Scientist: The nanobody covers a patch of helices and loops on a Ruminococcus acyl carrier protein, where hydrophobic side chains lie among acidic ones.

The target sequence: MEKKLIDEKLRKILKDNTLMALCDENVKESSDLVEDLGLDSLTLVSFISDVEDELDIEFELDELSTDIIGKYGSLLELAENKINNKE

The starting nanobody: QVQLQESGGGLVQAGGSLRLSCTASGRTSSIYAMGWFRQAPGKDREFVAAIVWFIDLRDNAGSVKGRFTISRDNAKNTVYLQMNSLKPEDTAVYYCAADVSSRSGRGGGLAYWGQGTQVTVSS

Backbone model:
């Protein structure tokens, strides 16, 4: 799956979880999902679960670090790697 | 499968304190978050507090802000709810809940629930 398509899917899922994502310009590679995009304890987990369902992937706990949650571009790359490593 | 066991409920006078515990067993490596909900007689179940398992992120409902504190001990797969300055309005069955990594339909819900523990605050 191309990275551009993954990015589009993640942005749609973000819009279900935070009003900040309704403006596409707010969602940058550097955006912190919590501090910049306003996800909280419930909506962050809902977002992660929805990404897993949409992309048919499963994240491991040790993959969901502060560095991944703190930078949208890093999450996008993680999701791409999980998709490419499905067999 | 994750199993949740609550403890620490009981009867307490207004202004008092209680500490609830919830220990997870089974496939605990898949836990993304744990939290507490409560349900008073004749009312809908409401969110109380939640804590994420993979980063330091926690939230409380507005009605308990400043009085209740959620914390976790990852080594024991346990989440705690410290309840201070209890009011009669806090009387409810308190449910522990866990959200896990397994895929589910859209509209994220907590996948596993404990049996509940009664908290009664008398005036």
């Amino acid at each position: 799956m191309e990275k551009k398509l993954i990015d589009e899917k993640l942005r749609k899922i973000l819009k279900d979880n935070t009003l900040m994502a309704l403006c596409d310009e707010n969602v940058k590679e550097s955006s912190d999902l919590v501090e910049d995009l306003g996800l909280d304890s419930l909506t962050l987990v809902s977002f992660i679960s929805d990404v897993e369902d949409e992309l048919d992937i499963e994240f491991e706990l040790d993959e969901l670090s502060t560095d991944i949650i703190g930078k949208y571009g890093s999450l996008l790359e993680l999701a791409e790697n999980k998709i490419n490593n499905k067999e | 499968q994750v199993q949740l066991q609550e403890s620490g409920g009981g009867l307490v006078q207004a202004g008092g304190s209680l500490r609830l515990s919830c220990t997870a067993s089974g496939r605990t490596s898949s836990i993304y978050a744990m939290g507490w909900f409560r349900q008073a007689p004749g009312k809908d179940r409401e969110f109380v507090a939640a804590i994420v398992w993979f980063i330091d992120l926690r939230d409380n409902a507005g009605s308990v802000k400043g009085r209740f504190t959620i914390s976790r001990d990852n080594a024991k797969n346990t989440v705690y709810l410290q309840m201070n300055s209890l009011k009669p309005e806090d009387t409810a069955v308190y449910y522990c809940a866990a959200d896990v990594s397994s895929r589910s339909g859209r509209g994220g819900g907590l996948a596993y629930w404990g049996q509940g523990t009664q908290v009664t605050v008398s005036s």

Colleague: Numbering runs sequentially along each chain, without an antibody scheme. All structures and binding effects here are computed, and would take experiments to confirm.

Scientist: The first trial is F54L. In CDR2, the binder's F54 rests against the target's L44, L61, L64 and I69. What happens?

Colleague: It underperforms the starting design badly in silico, with no dependable binding pose. Leucine is hydrophobic too, but may be too small to span that cluster.

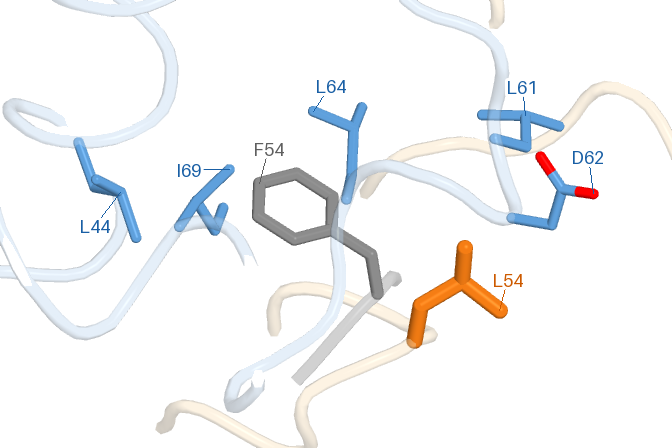
F54L beside target L44, L61, L64 and I69, with the old side chain gray, the new one orange and target residues blue. These views use one predicted model apiece and draw its polar contacts as dashes; a bond that most other predictions lack is treated as absent in the text.

Scientist: What about Y32R in CDR1? The tyrosine contacts target V45, I48, L61 and L64, and hydrogen-bonds to target E52 and the F59 backbone.

Colleague: That outperforms the start in silico and becomes the parent, the design that further swaps build on. Arginine keeps the backbone bond and forms a salt bridge with E52. The charge pairing probably outweighs the hydrophobic packing it gives up.

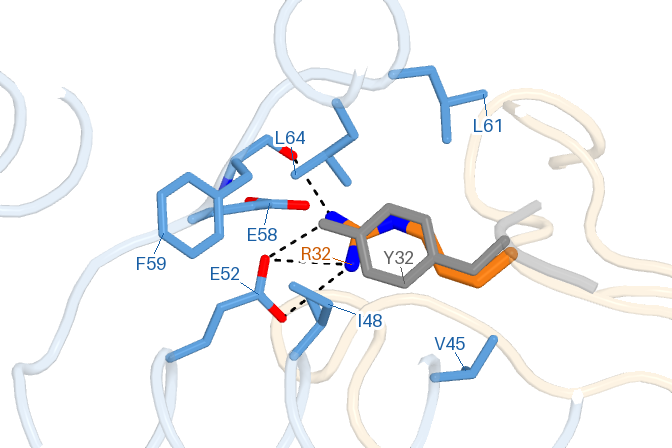
Y32R with target V45, I48, E52, F59, L61 and L64.

Scientist: And S102G, where a CDR3 serine just grazes target D53?

Colleague: It is level with the parent in silico and isn't kept. The glycine backbone hydrogen-bonds to target E58, while binder R32 and L57 shift contacts. Gains and losses may cancel.

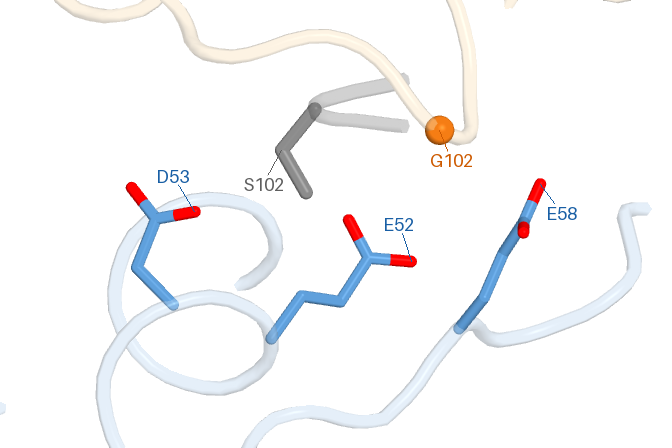
S102G near target E52, D53 and E58.

Scientist: F54W puts a larger ring against target L44, L61, L64 and I69. How does it fare?

Colleague: The parent outperforms it in silico. Tryptophan keeps L61 and L64, reaches target V45 and hydrogen-bonds to the L64 backbone, but loses L44 and I69. Binder I55 also leaves target S65 and I69, so the extra bulk seems to disturb the loop's fit.

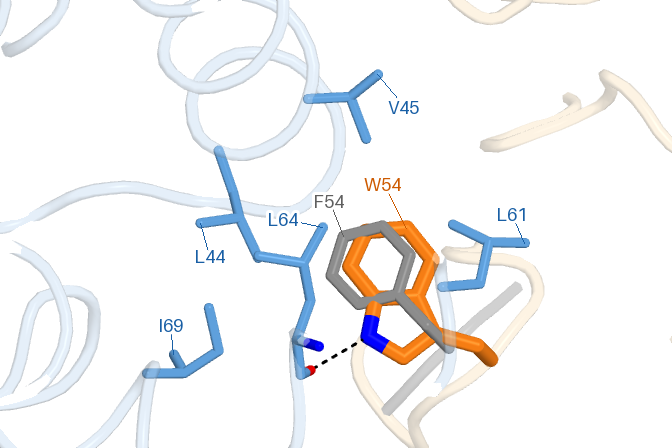
F54W among target L44, V45, L61, L64 and I69.

Scientist: Next is R58Y in CDR2. The arginine only brushes target S41.

Colleague: The two designs are about even in silico, so the parent stays. Tyrosine makes equally little contact with S41, which suggests this side chain contributes little.

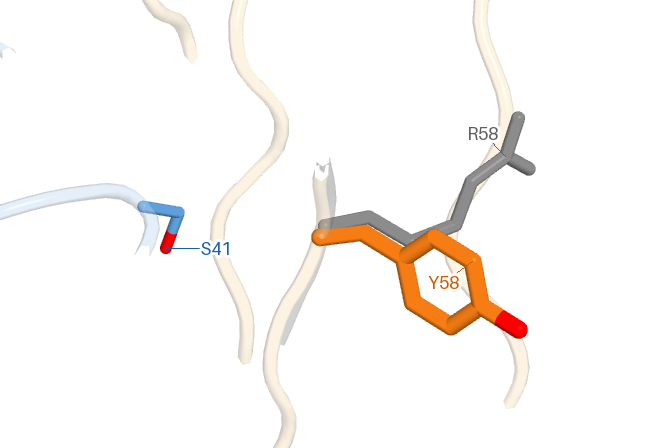
R58Y beside target S41.

Scientist: Its neighbor L57 lies against target V34, D40, S41 and L44. What does L57T do?

Colleague: It underperforms by a wide margin in silico, and no reliable pose emerges. Threonine is shorter and more polar, so it probably cannot cover V34 and L44.

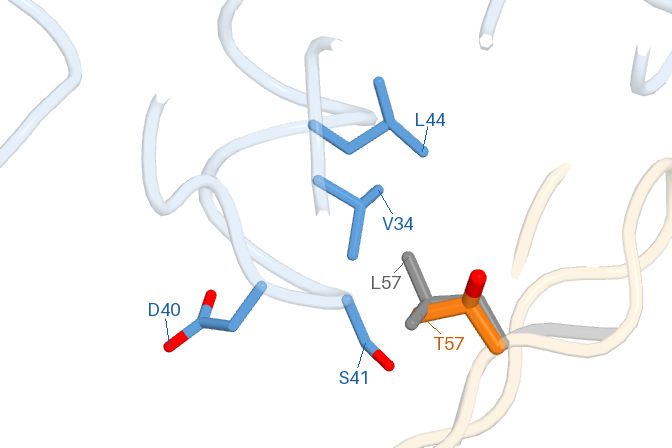
L57T with target V34, D40, S41 and L44.

Scientist: In CDR3, the parent's D99 makes only glancing contact with target V45. How about D99T?

Colleague: In silico, it underperforms heavily. Threonine sits more closely against V45, while binder F54 loses target L44. Those small shifts don't readily explain so large a drop.

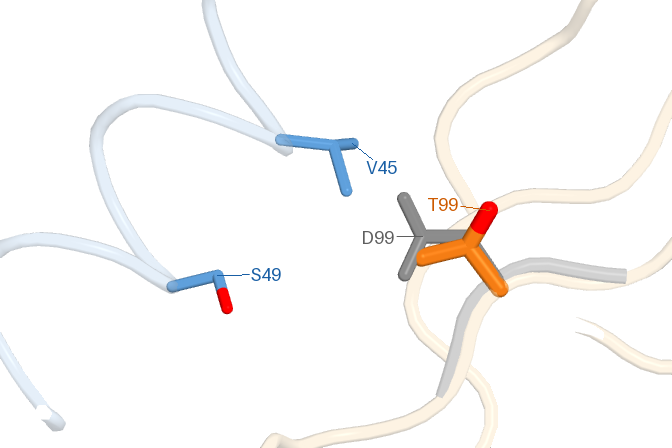
D99T near target V45 and S49.

Scientist: D59K reverses a charge in CDR2. The aspartate lies against target D40, also negative, and hydrogen-bonds to the side chain and backbone of target S41.

Colleague: This swap underperforms severely in silico, leaving the pose uncertain. Lysine might look like a partner for D40, but it cannot accept hydrogen bonds as aspartate does, and those likely matter more than the repulsion.

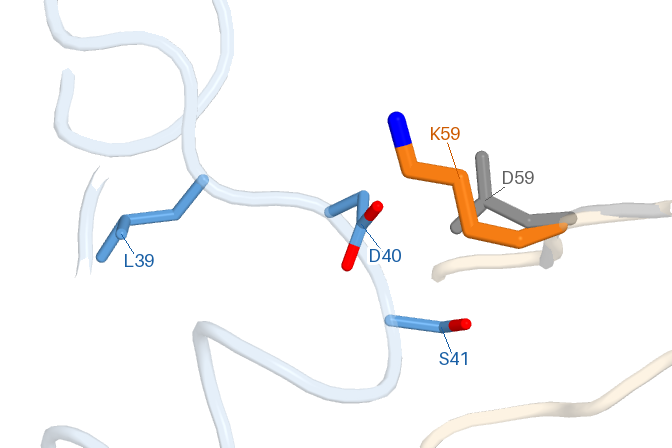
D59K, laid onto the earlier design's pose, near target L39, D40 and S41.

Scientist: What of I55M? This CDR2 isoleucine touches target L44, S65 and I69.

Colleague: It underperforms the parent in silico. Methionine retains only L44, and binder F54 loses its own contact there. A flexible, unbranched chain may support the loop less well.

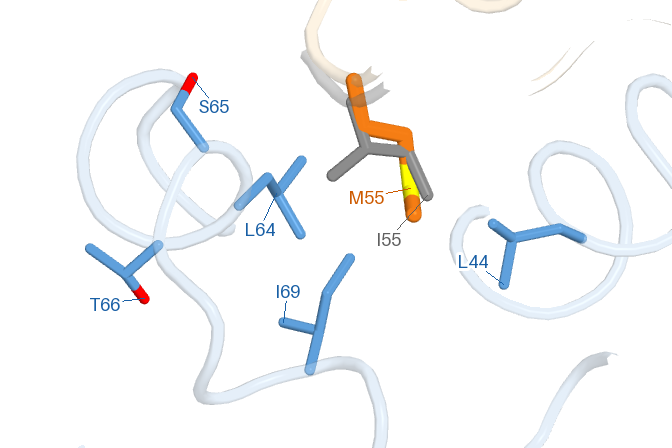
I55M with target L44, S65 and I69.

Scientist: F54H offers target L44, L61, L64 and I69 a different aromatic ring. Your estimate?

Colleague: The parent far outperforms it in silico, and the variant has no trustworthy placement. Histidine is smaller and polar, presumably a poor match for four hydrophobic neighbors.

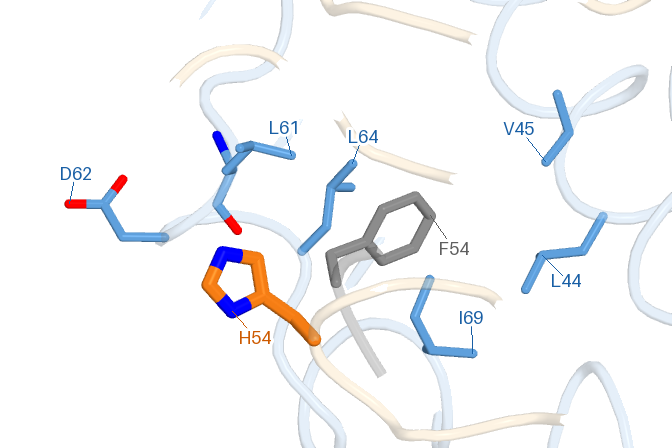
F54H among target L44, L61, L64 and I69.

Scientist: And I55L, which only moves the branch of the side chain touching target L44, S65 and I69?

Colleague: It underperforms in silico. Leucine holds just I69, and binder F54 comes away from both L44 and I69. As with methionine, the loss spreads next door, so isoleucine's shape may help position that ring.

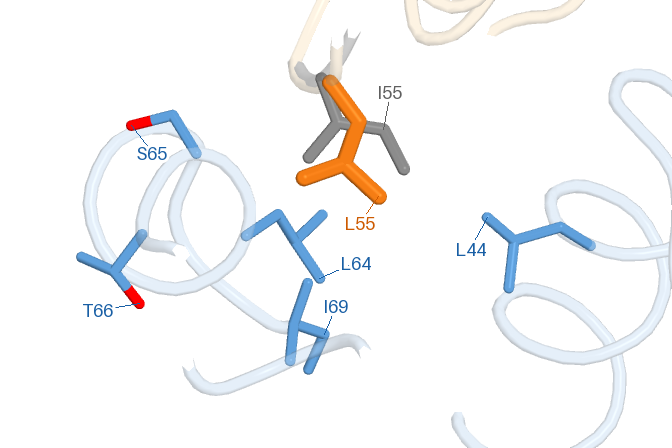
I55L beside target L44, S65 and I69.

Scientist: F54A trades the ring on target L44, L61, L64 and I69 for a methyl group. The result?

Colleague: It greatly underperforms in silico, without a convincing pose. Alanine would leave most of that hydrophobic patch uncovered.

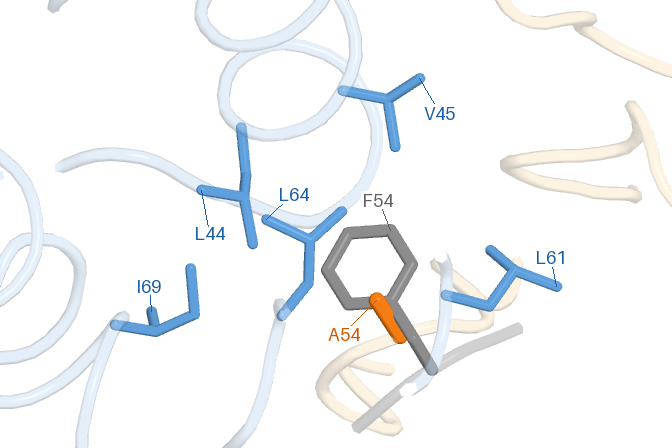
F54A, laid onto the earlier design's pose, with target L44, L61, L64 and I69.

Scientist: Then F54M, a long, flexible side chain facing those same four target residues?

Colleague: Methionine underperforms sharply in silico, and its complex cannot be modelled with confidence. Hydrophobicity alone seems insufficient. A broad, nonpolar ring appears to matter, with phenylalanine fitting better than tryptophan.

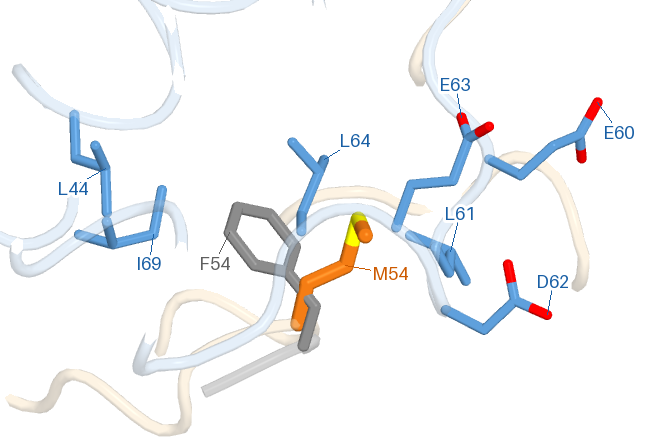
F54M, laid onto the earlier design's pose, near target L44, L61, L64 and I69.

Scientist: How does L57N do, replacing the leucine on target V34, D40, S41 and L44 with an amide of similar size?

Colleague: It drastically underperforms in silico and yields no credible pose. Together with threonine, this suggests the position needs a nonpolar surface against V34 and L44.

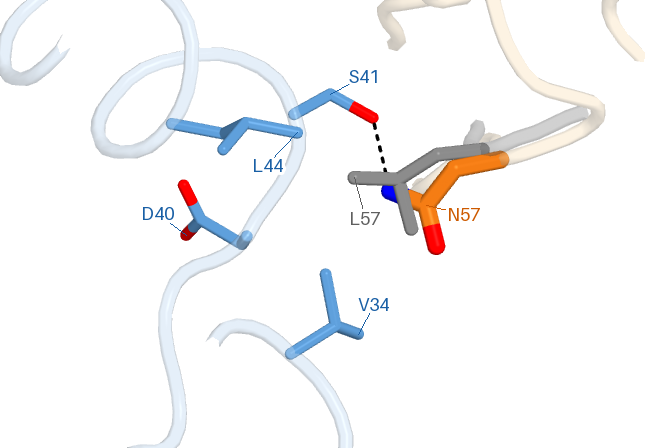
L57N beside target V34, D40, S41 and L44.

Scientist: In CDR1 there is S29Y. The serine scarcely meets target L61.

Colleague: It roughly matches the parent in silico and isn't adopted. Tyrosine hardly reaches L61 either, though binder R32 and F54 exchange some contacts. The position is probably too peripheral for the ring to help.

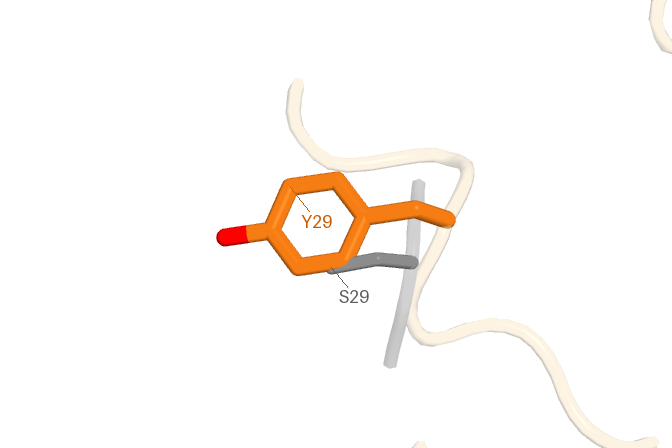
S29Y, with no target residue close enough to be drawn.

Scientist: What about D99F, at the CDR3 aspartate that skims target V45?

Colleague: It outperforms the parent in silico, so Y32R/D99F is carried forward. Phenylalanine settles against target L42, which the binder's F47 and A50 also contact. Threonine removed the charge too and fared much worse, so the gain likely comes from the ring reaching L42.

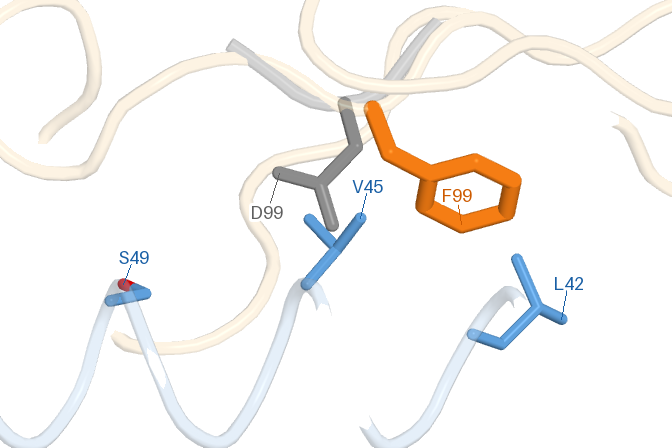
D99F with target L42, V45 and S49.

Scientist: On that parent, D59A removes the binder aspartate that sits near target D40 and hydrogen-bonds to target S41. What follows?

Colleague: It underperforms by a long way in silico. Alanine is hardly in contact with S41, and the hydrogen bonds are gone. As with lysine, relieving the repulsion apparently cannot pay for losing them.

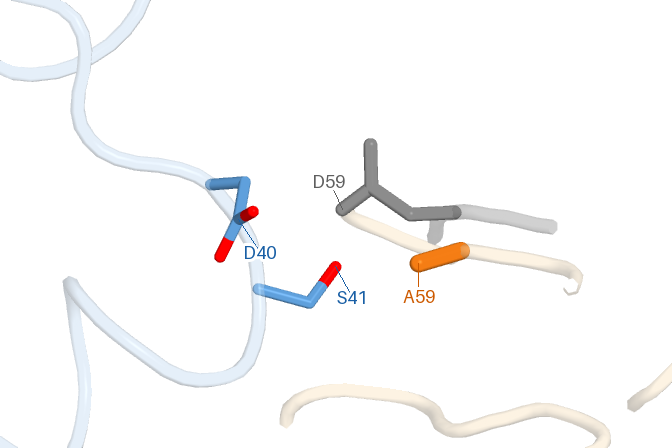
D59A near target D40 and S41.

Scientist: Which design comes out best overall?

Colleague: Y32R/D99F, which far outperforms the start in silico, although its predicted interface carries only moderate confidence.

Its sequence: QVQLQESGGGLVQAGGSLRLSCTASGRTSSIRAMGWFRQAPGKDREFVAAIVWFIDLRDNAGSVKGRFTISRDNAKNTVYLQMNSLKPEDTAVYYCAAFVSSRSGRGGGLAYWGQGTQVTVSS

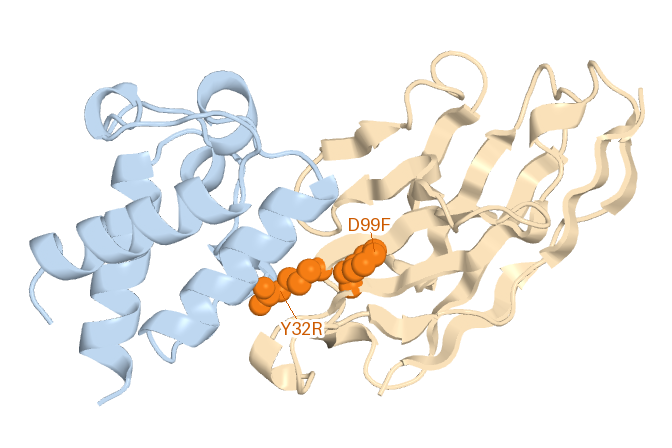
The whole final complex, with the target pale blue, the binder pale orange and the side chains changed by Y32R/D99F as orange spheres.

Scientist: So what does this target want from a binder?

Colleague: The predictions favor a closely fitted hydrophobic CDR2: phenylalanine at 54 against target L44, L61, L64 and I69, isoleucine at 55 beside it, and leucine at 57 over target V34 and L44. They favor aspartate at binder 59 for its hydrogen bonds to target S41, despite nearby D40. Arginine at binder 32 pairs with target E52, and phenylalanine at binder 99 covers target L42. Binder R103 also forms a salt bridge with target D56, though no trial tests it.

The swaps at binder 29, 58 and 102 make little predicted difference. The predictions argue against resizing the ring at 54, reshaping 55, making 57 polar, putting threonine at 99, or giving up the hydrogen bonds at 59 to remove a like-charge pair.